How does a binder grip a surface where tyrosine rings lie among glycines, exposed backbone and scattered charges? It has to cover the rings while finding partners for the polar groups beside them. That is the problem posed by this site on a bacterial YdhG-like domain-containing protein.

The target sequence is: MKEETIETYIQKFPENIQEILKRVREIILSCNTELEETIKYGIPTFILHGNLVHFAAYKKHLGFYPDPSGVEAFKDKLEGYTISKGGIQFLYTESIPYDLIAEITLFRVKENIEKAQKKSV

The starting binder is a nanobody (VHH): DVQLQESGGGSVQAGGSLTLSCTASGLTFSIALMGWYRQAPGKERELIATISDAGITDYKDSVQGRFIITRDNTGDNTKSTVTLQMNRLKPEDTAVYYCNTQDPDHQSETWGQGTRVTVSS

The two are predicted to dock like this:
Amino acid sequence: MKEETIETYIQKFPENIQEILKRVREIILSCNTELEETIKYGIPTFILHGNLVHFAAYKKHLGFYPDPSGVEAFKDKLEGYTISKGGIQFLYTESIPYDLIAEITLFRVKENIEKAQKKSV
Amino acid sequence: DVQLQESGGGSVQAGGSLTLSCTASGLTFSIALMGWYRQAPGKERELIATISDAGITDYKDSVQGRFIITRDNTGDNTKSTVTLQMNRLKPEDTAVYYCNTQDPDHQSETWGQGTRVTVSS
Repeated sequence: MKEETIETYIQKFPENIQEILKRVREIILSCNTELEETIKYGIPTFILHGNLVHFAAYKKHLGFYPDPSGVEAFKDKLEGYTISKGGIQFLYTESIPYDLIAEITLFRVKENIEKAQKKSV
Repeated sequence: DVQLQESGGGSVQAGGSLTLSCTASGLTFSIALMGWYRQAPGKERELIATISDAGITDYKDSVQGRFIITRDNTGDNTKSTVTLQMNRLKPEDTAVYYCNTQDPDHQSETWGQGTRVTVSS
């Protein structure tokens, strides 16, 4: 098996899904210049002092995984979406809320930086 | 928590076929990636086939063209079943085969108990 990257992951999907995934990737990367890209759990994963966020393409929806703290912090803005403890579903047939994805990612960036600063004492 | 139930396996002569099955249950979302690993005597466990929720497959070169992985999710998405059809089996395919699921929501991996496959010359 070849080593997978976020680019090779995205390339496996239909063109309309690729466009969404590329945009999500770019939005997440724009939230902090030090993010590291990798694959964990078979899906695009972003690292900043540990796991930051993940995303995945499913048959009918985009899965976004900002950890339980990201879901909980934004629960009021997530009304109307299907959520789990650590994940959020965005249907492809509806508008993908790119600004909300950016907001949640920025929250997680701040959280991870603050946690790392407390450990460095 | 996700539970895995494996079935299939056994002994065949070279050139024969076997089918392995693995059902993941306890899902709240569809699992992003399911797959099969194998471990031959005295060797490291190796990933041989994966399938995403969207049906995208990947294979190790040594099984490409002989093994076929398929996935069926229940209509309510509480269960996912992955099947590995193994054709034109060779003695070097002799191993214990393990089902694996990767759950980005819980940031966890789940392993099956292992299913023995023996291919005699």

All structures and binding outcomes here are computer predictions, not measurements. Residues are numbered sequentially along each chain, without an antibody numbering scheme.

At the start, the binder's CDR3 loop lies against target Y41, I43 and Y65, its CDR1 reaches target Y58 and Y65, and its CDR2 meets target M1, K12, F13, Y58 and K59. Each candidate is compared with the reference, the best design so far.

What does I31L, in CDR1, do? The modelled interaction stays about the same, so I31 remains. Both isomers only graze target Y58, which may be why their different branching matters little. Binder F29 and S30 lose contact with target G87 and Y58, respectively, at no evident cost.

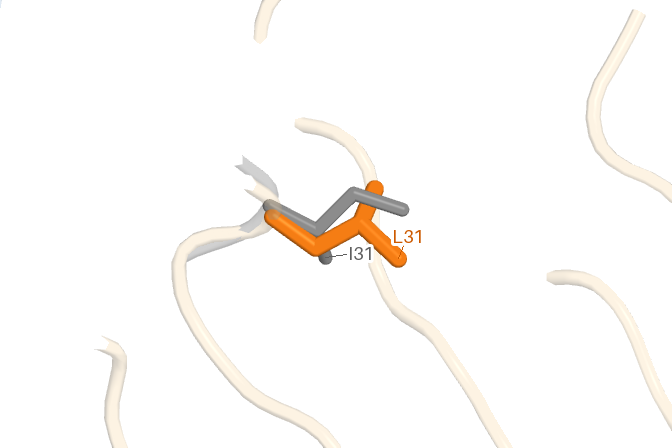
I31L is shown with the old side chain gray and the new one orange; target residues, blue in close-ups, are too distant to be drawn here. Dashes in these pictures mark polar contacts in a single prediction; the description keeps to bonds found in a majority of the models.

How does D58W fare in CDR2? It is predicted to be severely damaging. The binder's aspartate rests against target M1, and with tryptophan there is no reliable model of the complex. The bulky ring may not fit, or the lost charge may matter.

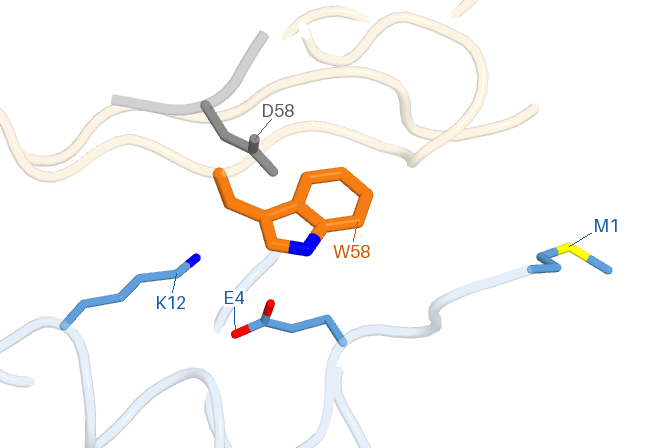
D58W is shown with target M1, E4 and K12.

What follows from Y59S/Q102L/P104H, spanning CDR2 and CDR3? Predicted affinity falls sharply, and the binder cannot be placed with confidence. In the reference, binder Y59 brushes target M1, Q102 hydrogen-bonds to the backbone of target Y41 and G42, and P104 nestles among target Y41, I43 and Y65. Leucine's side chain cannot form hydrogen bonds, and histidine is larger and more polar than proline. Either could hurt, but this candidate does not separate the three substitutions.

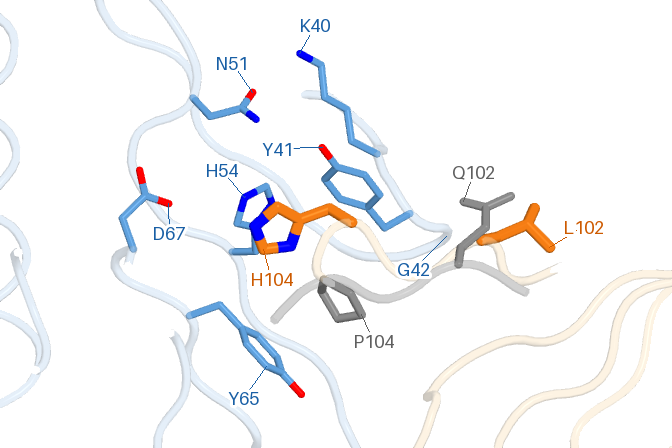
P104H and Q102L, laid onto the reference's pose, are shown with target Y41, G42, H54 and Y65.

What is the effect of D105S in CDR3? The modelled interaction gets weaker. Serine, like aspartate, touches target Y65 and hydrogen-bonds to target S84, but it gives up both the packing and the backbone hydrogen bond at target G86. Binder Q107 also loses its bond to target N51. A carboxylate seems able to span this target loop in a way that a short hydroxyl cannot.

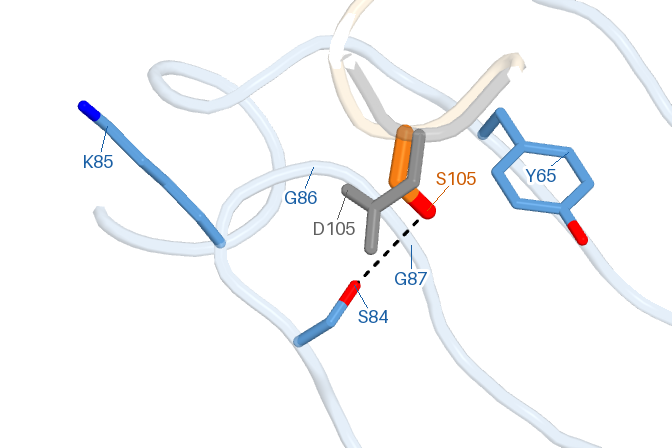
D105S is shown beside target Y65 and S84 through G87.

How does A54P/Q107K/S108T, in CDR2 and CDR3, compare? It brings a predicted gain, and all three substitutions enter the reference. Binder Q107 hydrogen-bonds to target Y41, N51 and D67; lysine trades those bonds for a salt bridge with D67 while still lying against Y41. Binder P54 only skims target F13, A57 and K59, whereas alanine sits against F13, and binder position 108 stays at the fringe of Y41. The new charge pair is a plausible cause, though the substitutions arrive together.

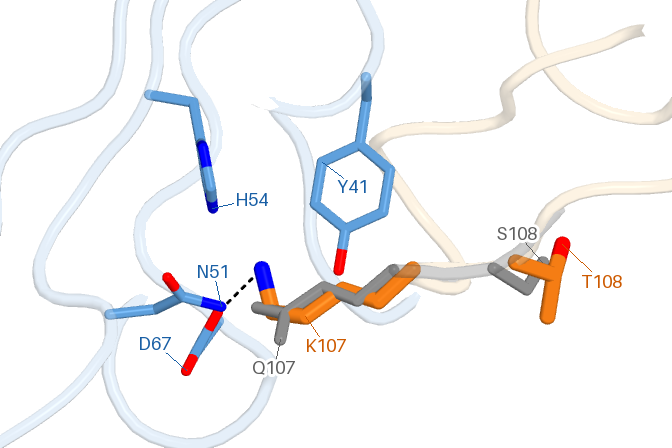
Q107K and S108T are shown with target Y41, N51, H54 and D67.

What happens with F29S in CDR1? It is predicted to be tolerated, with no clear change, and the reference keeps F29. The phenylalanine lies against target Y65, S84 and Q89, while serine makes no lasting contact. The contacts do not explain why this costs so little, a reminder that a well-packed residue need not be essential.

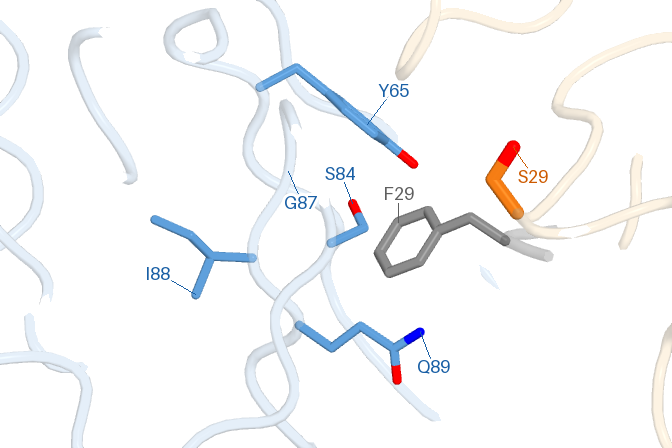
F29S is shown with target Y65, S84, G87, I88 and Q89.

Where does P104M, in CDR3, lead? To a large predicted loss. Methionine keeps proline's contacts with target Y41, I43 and Y65 and also reaches H54. However, binder F29 and D105 both lose touch with target Y65, even as F29 picks up target T82. The longer chain may displace its neighbours, and removing proline's ring may loosen the loop.

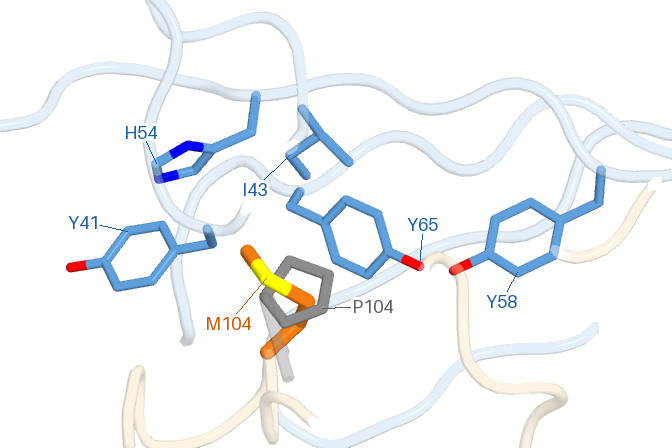
P104M is shown among target Y41, I43, H54, Y58 and Y65.

What about F29Y/A32Q/D53G, across CDR1 and CDR2? Predicted affinity drops steeply, leaving no trustworthy bound structure. In the reference, binder F29 meets target Y65, S84 and Q89, A32 lightly touches target Y41, I43 and Y58, and D53 leans on target Y58 while hydrogen-bonding to the K59 backbone. Glycine removes that side chain, and the other two substitutions add polar bulk. Their shares of the damage are unknown.

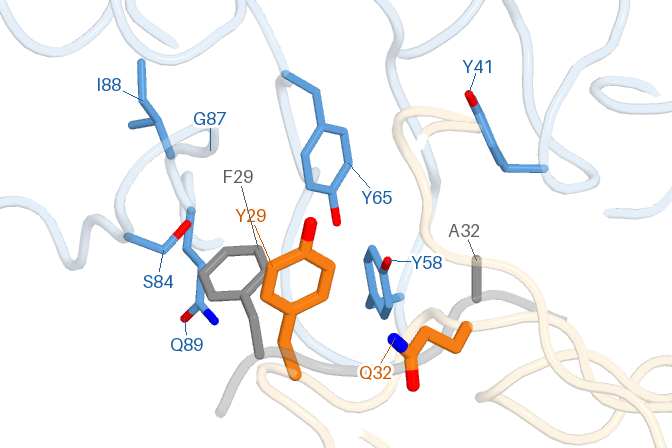
F29Y and A32Q, laid onto the reference's pose, are shown with target Y41, Y58, Y65, S84 and Q89.

How does F29Y/Y59E/K107M, with one substitution in each CDR, turn out? It is predicted to be damaging. Binder Y29 keeps target S84 but loses Y65 and Q89. Binder E59, like the tyrosine before it, scarcely reaches target M1, and binder T50 loses its contact there. Methionine at 107 touches target Y41 and D67 and bonds to Y41 through its own backbone, but cannot form a salt bridge. That missing charge is one possible cause among several.

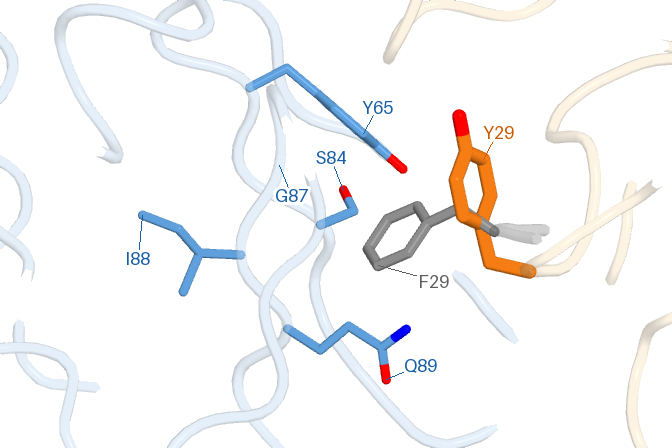
F29Y is shown with target Y65, S84, G87, I88 and Q89.

What does K107G do on its own? Predicted affinity falls. With glycine, this CDR3 position has no salt bridge to target D67 and only marginal contact with target Y41. The lysine side chain therefore appears to contribute, although glycine also makes a loop more flexible.

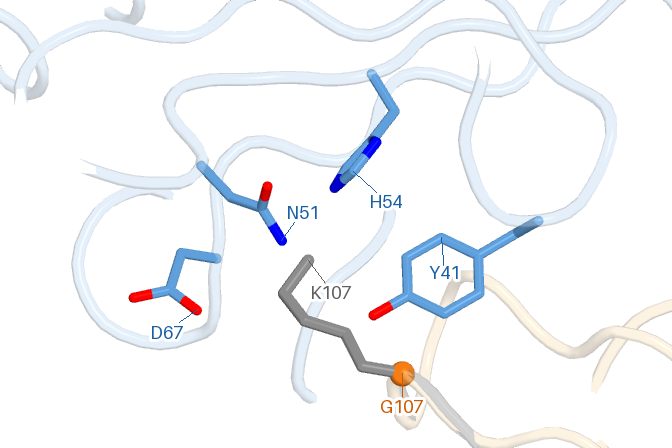
K107G is shown with target Y41, N51, H54 and D67.

How does the design respond to P54E in CDR2? The modelled interaction weakens. Where proline makes only light contact, glutamate presses against target F13, Y58 and K59 and hydrogen-bonds to the K59 backbone. These added contacts do not account for the result. Partly burying a charge, or giving up proline's rigidity, may cost more than they return.

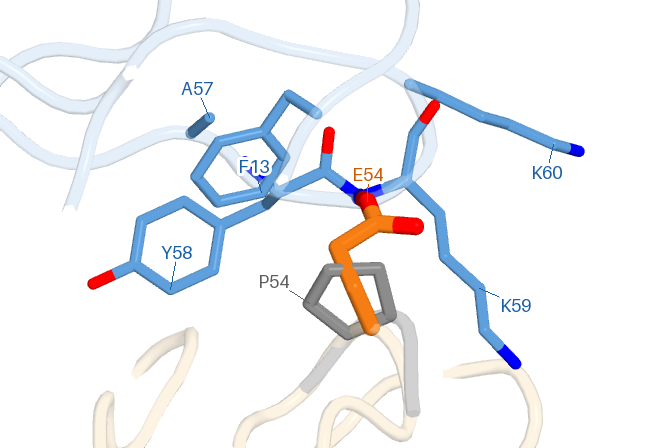
P54E is shown with target F13 and A57 through K60.

And S30R, in CDR1? This candidate gives a predicted loss. Serine and arginine both sit against target Y58 and hydrogen-bond to it through their own backbone, so the contacts offer no explanation. The long, charged side chain finds no new partner.

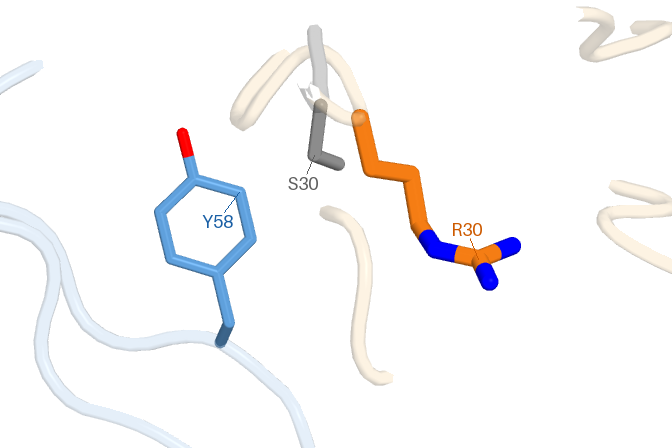
S30R is shown next to target Y58.

What comes of K107N in CDR3? The modelled interaction gets much weaker. Asparagine stays against target Y41 and adds a backbone hydrogen bond to it, but meets target D67 with a hydrogen bond in place of the salt bridge. Together with the glutamine, methionine and glycine versions, this suggests that a long, positive side chain suits the position. Why asparagine does worse than glycine is unclear from the contacts.

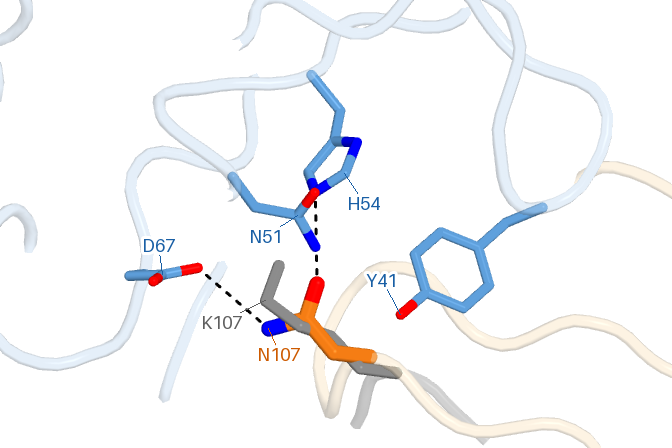
K107N is shown with target Y41, N51, H54 and D67.

How does A32P play out in CDR1? It is predicted to be advantageous and joins the reference. Alanine only grazes target Y41, I43 and Y58, whereas proline settles against target I43, A56 and Y58, and binder F29 gains contact with target T82. The compact ring probably fills a nonpolar hollow and may also steady the loop.

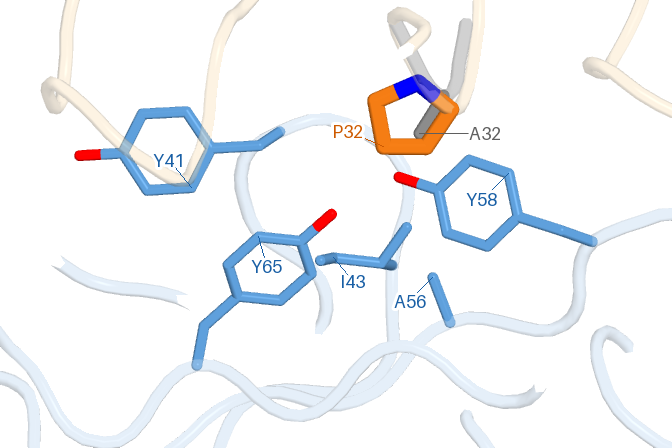
A32P is shown with target Y41, I43, A56, Y58 and Y65.

What does S52N do in CDR2? Predicted affinity rises, and the substitution is kept. Serine has no persistent target contact, while asparagine just reaches target F13, and binder P32 loses its packing against target Y58. These small shifts do not explain the gain, which might come indirectly through loop shape.

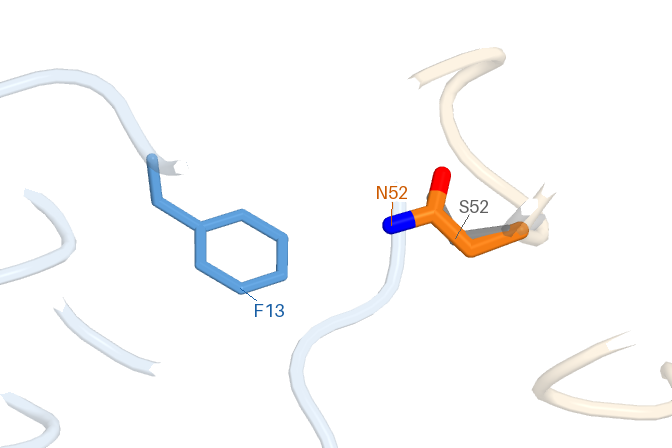
S52N is shown near target F13.

The best design overall carries A32P/S52N/A54P/Q107K/S108T. Its modelled interaction is far stronger than that of the start, and its interface is predicted with confidence.

Its sequence is: DVQLQESGGGSVQAGGSLTLSCTASGLTFSIPLMGWYRQAPGKERELIATINDPGITDYKDSVQGRFIITRDNTGDNTKSTVTLQMNRLKPEDTAVYYCNTQDPDHKTETWGQGTRVTVSS

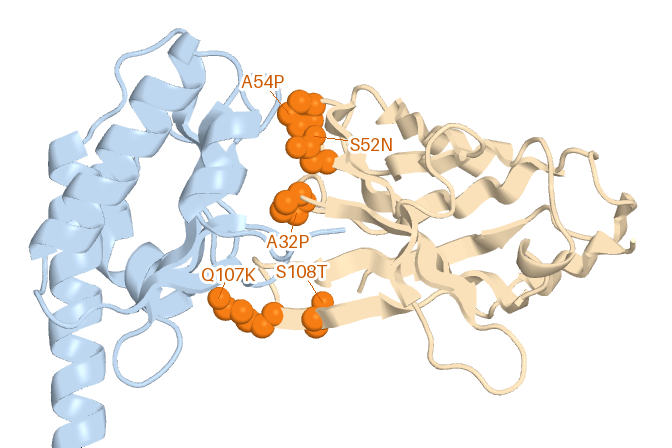
The whole final complex is shown with the target pale blue, the binder pale orange and the side chains that differ from the start as orange spheres.

What, then, does this target want from a binder? In CDR3, the predictions favor a compact proline at 104 against target Y41, I43 and Y65, an aspartate at 105 bonding to target S84 and G86, and a lysine at 107 that lies along target Y41 and pairs with D67. In the final model, that lysine also hydrogen-bonds to target H54. Binder Q102 and D53 supply polar side chains for the target backbone at Y41 and K59, though neither is tested alone.

In CDR1 and CDR2, the predictions favor proline at 32 beside target I43, serine over arginine at 30, asparagine at 52, proline over glutamate at 54, and aspartate over tryptophan at 58. Binder positions 29 and 31 tolerate serine and leucine, respectively. The changes to avoid are extra bulk at binder positions 58 and 104, a short neutral residue at 105, and loss of the positive charge at 107. Added contacts alone are a poor guide here, since both P104M and P54E touch more of the target and still lower predicted affinity.